Student: An arginine in one of the target's loops sits between a threonine and a phenylalanine, facing our nanobody. The target is ribosomal protein L27 of the 60S subunit, from Microsporidia: MLFEENTIVVVLKGRFAGKKGIVVSVSEDKNRYTVIGIEKMPKPVKEDMNEKLKQKFLKMKTFIKTYNGGHILATRFKSDIKLSGIDFAKLTSAEERKKVSELVKNTFDNAIKQKKSPWLFSKLKI

The starting nanobody is: QVQLQESGGGLVQAGGSLRLSCAASGNDFSSDNYGWYRQAPGKEREFVAAITEDGKPYYADSVKGRFTISRDNAKNTVYLQMNSLKPEDTAVYYCASLDDMYWGQGTQVTVSS

Co-folded model of the target and the binder:
């Protein structure tokens, strides 16, 4: 089961089981797949919310995790979110992971504004 | 076009059991992967279980050991057997085609204490 970069996947195991993500890196032996996705979506804020509640609602939380190919399931869809300039090989230190996580978060924030990859940001709907 | 129809929901006492069914049509059922998601009022949809085309099941930690997903390729149907139900299992349960990222209309499960 081969997953190319930009493939939209569903995670099958672990903390993020059931979440959707984008394959951003594939190992040379095709056994390991680095996936980014959204763990927690930002929520709409209302004018009458206090500032503390507004900050909680606006917070998006993303994930970056590497999976065995058997722990993710390829969908038929590919991402249109551009990820150039992000080096996922630099995840060996806390500092580098923080840098990459912020870049991913900024990319997803921009994608929401541009309405790219609605599968990632959509709620369950019939 | 894939169509998914859930059934089997209802009201049940805590500790009880229900079996949900999902009838699929409009595609080659045996080649596709399916799952169940649920959504309680005011909460985000959450993963419950998945089953691959070759029959391997996957479960969220919150339901592992209590729920069993299965499929019957002759009937184009996916099942979710839910045992030892708890009030926190109360939700609308949605069958999903994971390959097409499509969901059915859902079936309500209510677990009373």
């Amino acid at each position: 089961m081969l997953f190319e970069e930009n493939t939209i996947v569903v995670v099958l195991k672990g903390r993020f089981a059931g979440k959707k993500g984008i394959v951003v890196s594939v190992s040379e032996d095709k056994n390991r797949y680095t996936v980014i996705g959204i763990e927690k979506m930002p929520k709409p804020v209302k004018e009458d919310m206090n500032e503390k509640l507004k900050q909680k609602f606006l917070k998006m939380k993303t994930f970056i995790k590497t999976y065995n190919g058997g722990h993710i399931l390829a969908t038929r869809f590919k991402s249109d979110i551009k990820l150039s300039g992000i080096d996922f090989a630099k995840l060996t230190s806390a500092e580098e992971r923080k840098k990459v996580s912020e870049l991913v978060k900024n990319t997803f924030d921009n994608a929401i504004k541009q309405k790219k990859s609605p599968w990632l940001f959509s709620k369950l709907k019939i | 076009q894939v169509q998914l129809q859930e059934s089997g929901g209802g009201l049940v006492q805590a500790g009880g059991s229900l079996r949900l069914s999902c009838a699929a049509s409009g595609n080659d059922f045996s080649s596709d992967n399916y799952g169940w998601y649920r959504q309680a009022p005011g909460k985000e949809r959450e993963f419950v279980a998945a089953i691959t085309e070759d029959g391997k099941p996957y479960y969220a930690d919150s339901v592992k050991g209590r729920f069993t997903i299965s499929r019957d390729n002759a009937k184009n149907t996916v099942y979710l057997q839910m045992n030892s139900l708890k009030p926190e299992d109360t939700a609308v349960y949605y069958c999903a085609s994971l390959d097409d990222m499509y969901w059915g209309q859902g079936t309500q499960v209510t677990v009373s204490s």

Tutor: That arginine is R76, and the binder's D32 and D100 both begin in salt bridges with it. Numbering runs sequentially along each chain, without an antibody scheme. All the structures and binding effects we discuss are computed, not measured.

Student: The first step is Y to V at position 58, in CDR2. The tyrosine rests against the target's L12 and K13. What happens?

Tutor: The predicted effect is strongly negative, and no reliable bound arrangement emerges. Valine is probably too short to cover that surface. We keep the starting design.

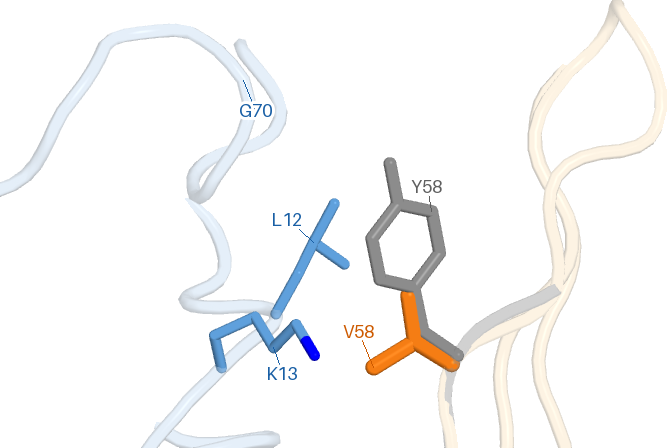
Y to V at position 58 near the target's L12, K13 and G70, with the old side chain gray, the new one orange and target residues blue. Only one of the repeated predictions is pictured each time, with dashes for its possible hydrogen bonds; the text goes by what most predictions agree on, which may be fewer bonds.

Student: What about D to W at position 100, in CDR3, replacing that salt bridge to R76?

Tutor: The predicted effect is positive, making this the current lead. W100 lies against R76, perhaps because a broad aromatic ring suits arginine's flat, charged end. Elsewhere, the binder's W103 gains the target's K123, while its Y94 leaves the target's L124.

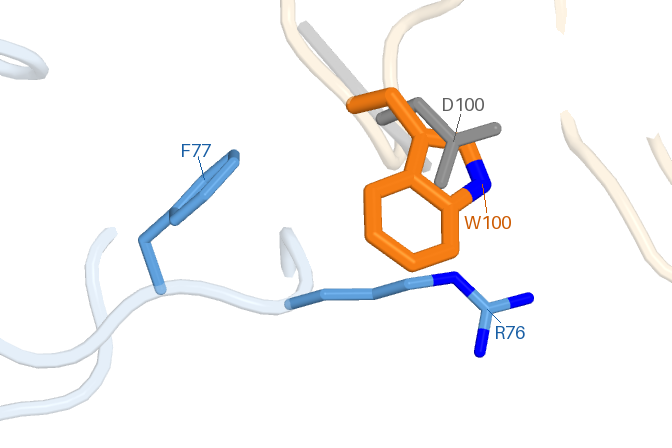
D to W at position 100, with the target's R76 and F77.

Student: Next is W to E at position 100, where the ring now meets R76.

Tutor: That has a large negative predicted effect, with no dependable placement of the binder, so W100 stays. Losing the ring may matter, but since aspartate did allow a bound model, it cannot be the whole explanation.

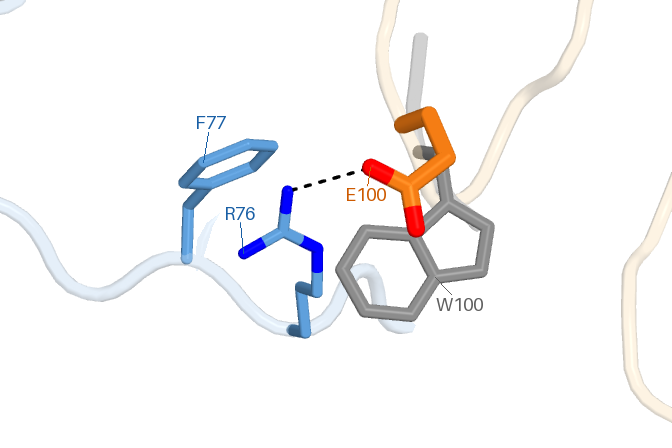
W to E at position 100, with the target's R76 and F77.

Student: And D to Y at position 99? The aspartate touches R76, and their backbones share a hydrogen bond.

Tutor: Positive, by prediction, and it joins the current lead. Y99 keeps both interactions and adds the target's T75, so wider coverage is a plausible reason. The gain comes despite losing the binder's D32 salt bridge, its L98 packing on L73 and its W103 contact with K123.

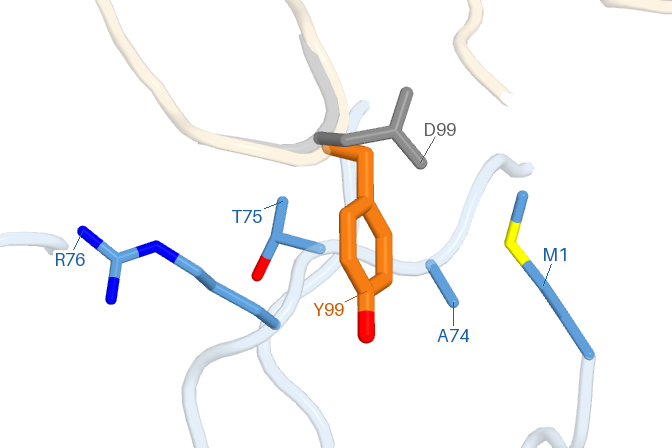
D to Y at position 99, with the target's T75 and R76.

Student: Then comes L to I at position 98. This CDR3 leucine only grazes the target's L73, A74 and T75.

Tutor: The predicted effect is neutral, so L98 remains. Isoleucine settles against the target's V10 and L73, but that extra packing brings no evident advantage.

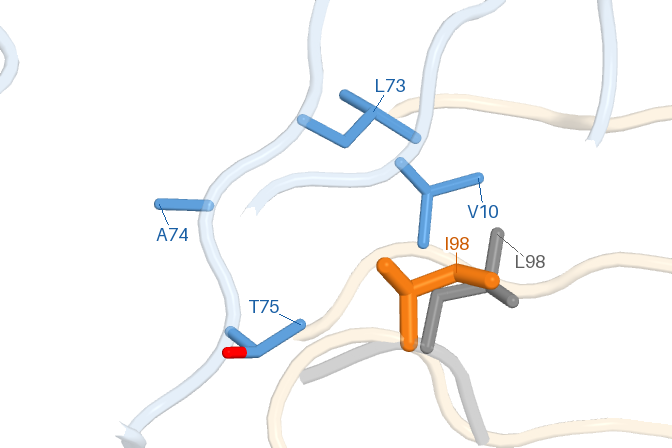
L to I at position 98, with the target's V10, L73, A74 and T75.

Student: How about Y to L at position 58? In the current lead, the tyrosine touches L12 and K13 and also hydrogen-bonds to the target's G70 backbone.

Tutor: The prediction shows a sharply negative effect and no trustworthy complex. Hydrophobicity alone seems insufficient here, and the flat ring may be what counts. Y58 stays.

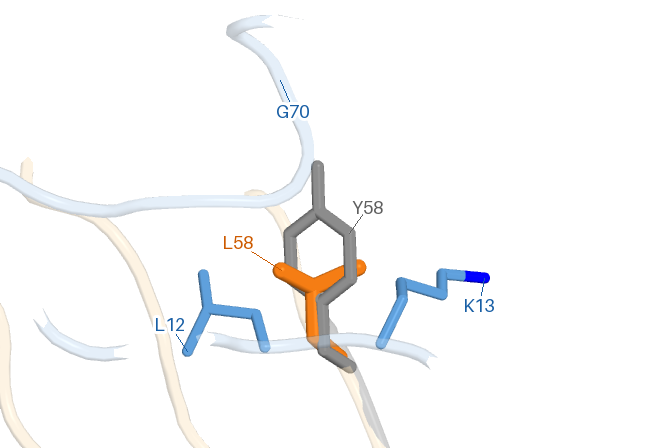
Y to L at position 58, with the target's L12, K13 and G70.

Student: What does Y to I at position 99 do? The tyrosine spans T75 and R76, with the backbone bond to R76.

Tutor: Its predicted effect is negative, and we keep Y99. Isoleucine retains the R76 packing and backbone bond but misses T75, as aspartate did. That supports the idea that reaching T75 helps.

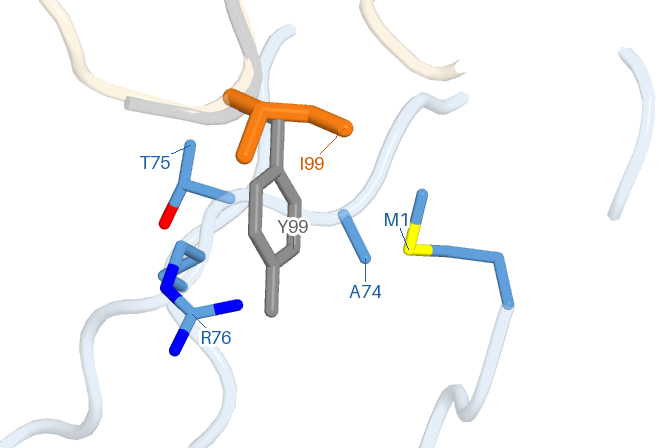
Y to I at position 99, with the target's T75 and R76.

Student: In CDR1, the substitution is N to W at position 33. The asparagine leans on the target's L73.

Tutor: A strongly negative effect is predicted, so N33 is retained. Tryptophan still touches L73, and the binder's E44 picks up the target's K40. These contacts don't explain the drop, though the ring may be too bulky.

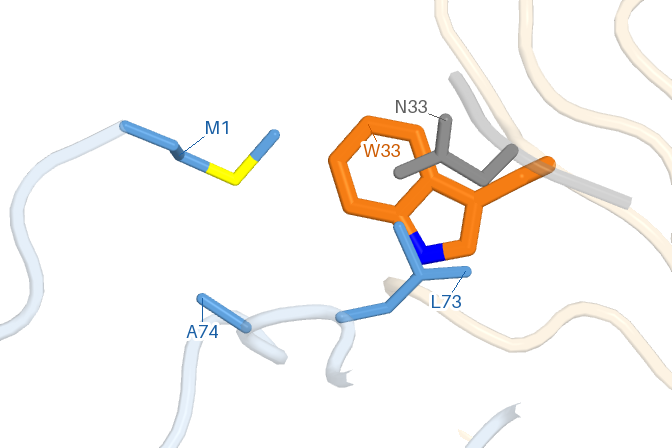
N to W at position 33, with the target's M1, L73 and A74.

Student: And M to L at position 101? This CDR3 methionine nestles against the target's K20, T75 and F77.

Tutor: Here the predicted effect is positive, and L101 enters the current lead. Its partners are the same, so contacts alone give no reason. Possibly the less flexible leucine fits this patch at a lower cost in motion.

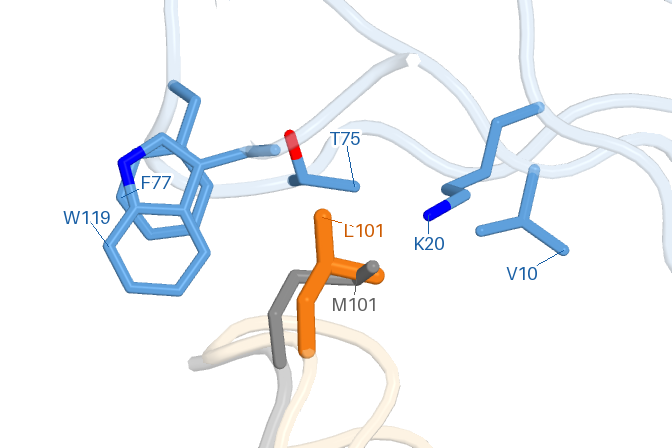
M to L at position 101, with the target's K20, T75 and F77.

Student: What about D to S at position 54, a CDR2 residue with no lasting target contact?

Tutor: Essentially no effect is predicted. Serine makes no consistent contact either, as you might expect away from the interface. D54 remains.

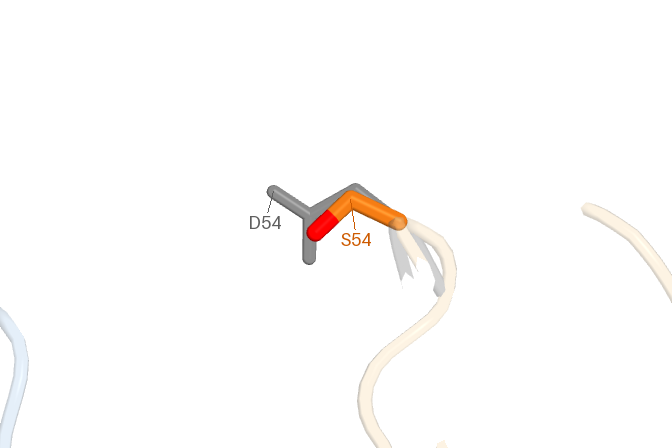
D to S at position 54, with no target residue near enough to draw.

Student: Now L to N at position 101, where leucine meets K20, T75 and F77.

Tutor: The predicted effect comes out negative, so leucine stays. Asparagine hydrogen-bonds to K20 and still touches F77, but gives up the packing on K20 and T75. A polar bond apparently cannot replace that nonpolar fit.

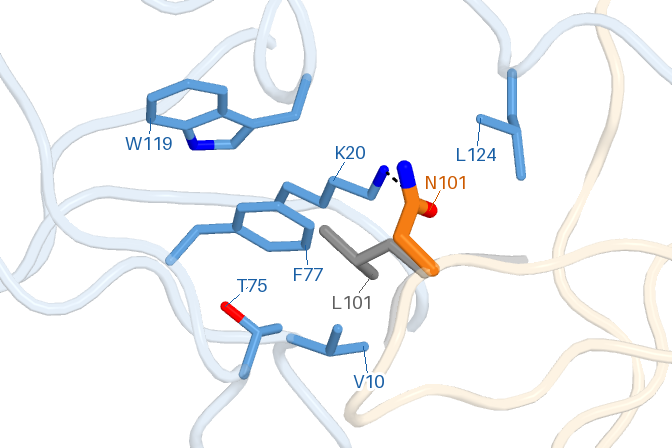
L to N at position 101, with the target's K20, T75 and F77.

Student: How does T to F at position 52 fare? This CDR2 threonine just brushes the target's L73.

Tutor: Its predicted effect is heavily negative, and T52 is kept. Phenylalanine reaches L12 and L73, but the binder's Y58 loses K13. The new ring may crowd the tyrosine.

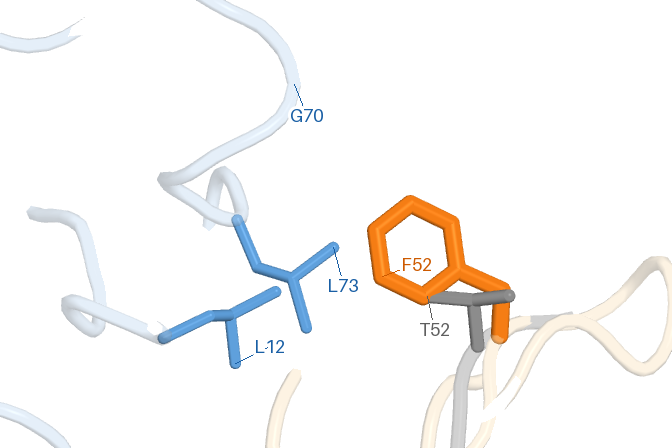
T to F at position 52, with the target's L12, G70 and L73.

Student: And Y to F at position 58, removing the hydroxyl from the residue that touches L12 and K13 and bonds to G70?

Tutor: The predicted effect is about nil, so the current lead is unchanged. F58 keeps L12 while losing K13 and the G70 bond, suggesting that the ring matters more than either. It also means losing K13 is unlikely, by itself, to explain the previous step.

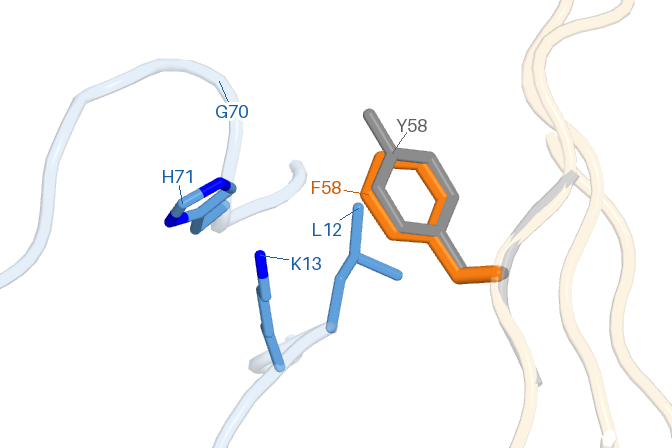
Y to F at position 58, with the target's L12, K13 and G70.

Student: What about L to W at position 98? The leucine lightly skims V10, L73, A74 and T75.

Tutor: The effect is predicted to be strongly negative, leaving L98 in place. Tryptophan presses on V10, L12 and L73, and the binder's Y58 loses its G70 bond. That bond seemed dispensable, so excess bulk shifting the fit is a likelier cause.

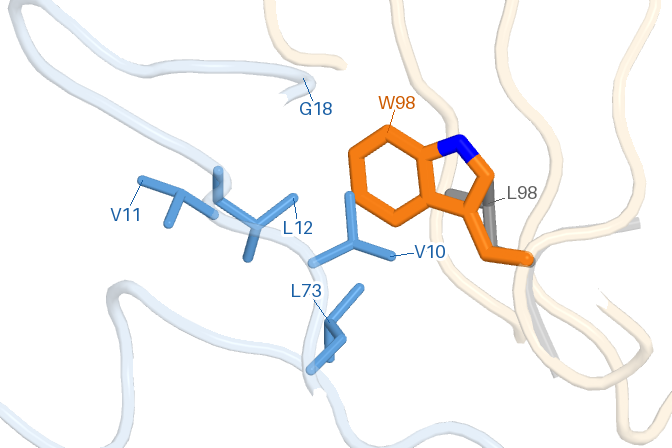
L to W at position 98, with the target's V10, L12 and L73.

Student: Then L to Y at position 101, again replacing the leucine against K20, T75 and F77.

Tutor: A negative effect is predicted, and we keep L101. Tyrosine hydrogen-bonds to K20 and touches K20, F77 and the target's W119. The binder's E44 also gains K40, and its W100 a backbone bond to R76. Yet T75 is lost, as with asparagine, which may outweigh these additions.

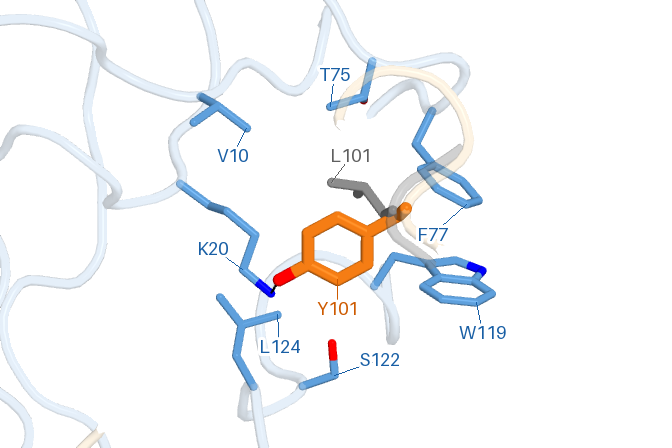
L to Y at position 101, with the target's K20, T75, F77 and W119.

Student: And Y to Q at position 58, where tyrosine contacts L12, K13 and the G70 backbone?

Tutor: The predicted effect is negative, so Y58 stays. Glutamine touches only L12, just as phenylalanine does, yet fares worse. That again points to the aromatic ring.

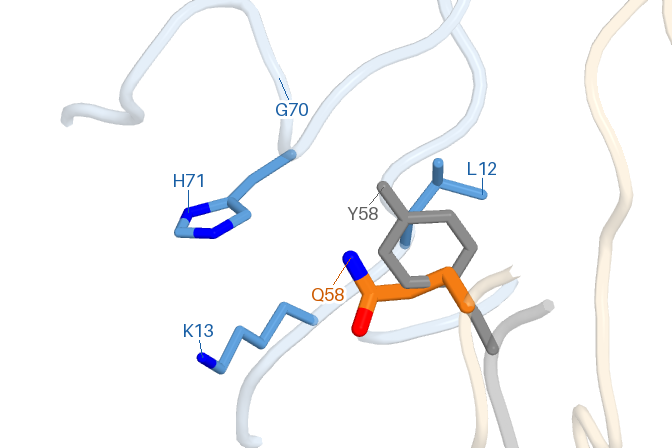
Y to Q at position 58, with the target's L12, K13 and G70.

Student: Which design is best overall?

Tutor: The one carrying three CDR3 substitutions: D to Y at position 99, D to W at position 100 and M to L at position 101. It is predicted to do far better than the start, with moderate confidence in the modelled interface. Its sequence is: QVQLQESGGGLVQAGGSLRLSCAASGNDFSSDNYGWYRQAPGKEREFVAAITEDGKPYYADSVKGRFTISRDNAKNTVYLQMNSLKPEDTAVYYCASLYWLYWGQGTQVTVSS

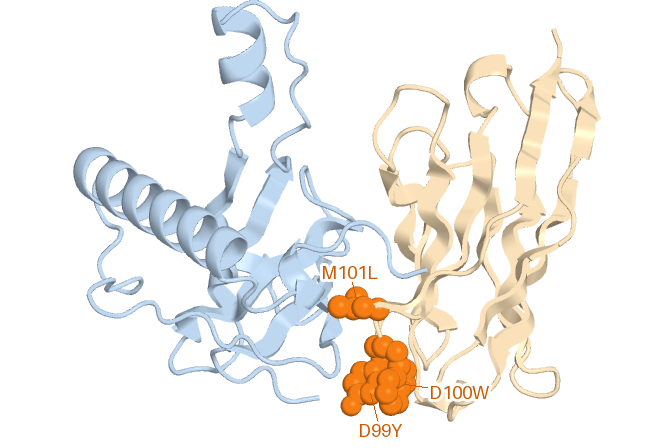
The whole final complex, with the target pale blue, the binder pale orange and the side chains that differ from the start as orange spheres.

Student: So what does this target want from a binder?

Tutor: The predictions favor aromatic rings around the target's R76: W100 against the arginine, and Y99 covering T75 as well while keeping the backbone bond. At 101 they favor a medium-sized nonpolar side chain, preferably leucine, touching K20, T75 and F77 together. At 58 they favor tyrosine or phenylalanine against L12.

The framework also contributes in the model, though these positions were never varied. The binder's Y37 bonds to the target's G18 backbone, F47 lies on A17 and G18, W103 rests on L124, and E44 forms a salt bridge with K123.

The predictions argue against large rings at 33, 52 and 98, all near L73, where asparagine, threonine and leucine or isoleucine, respectively, do better. They also disfavor acids at 99 and 100, polar side chains at 101, and losing the ring at 58. On this surface, a side chain's fit appears to matter more than how many contacts it adds.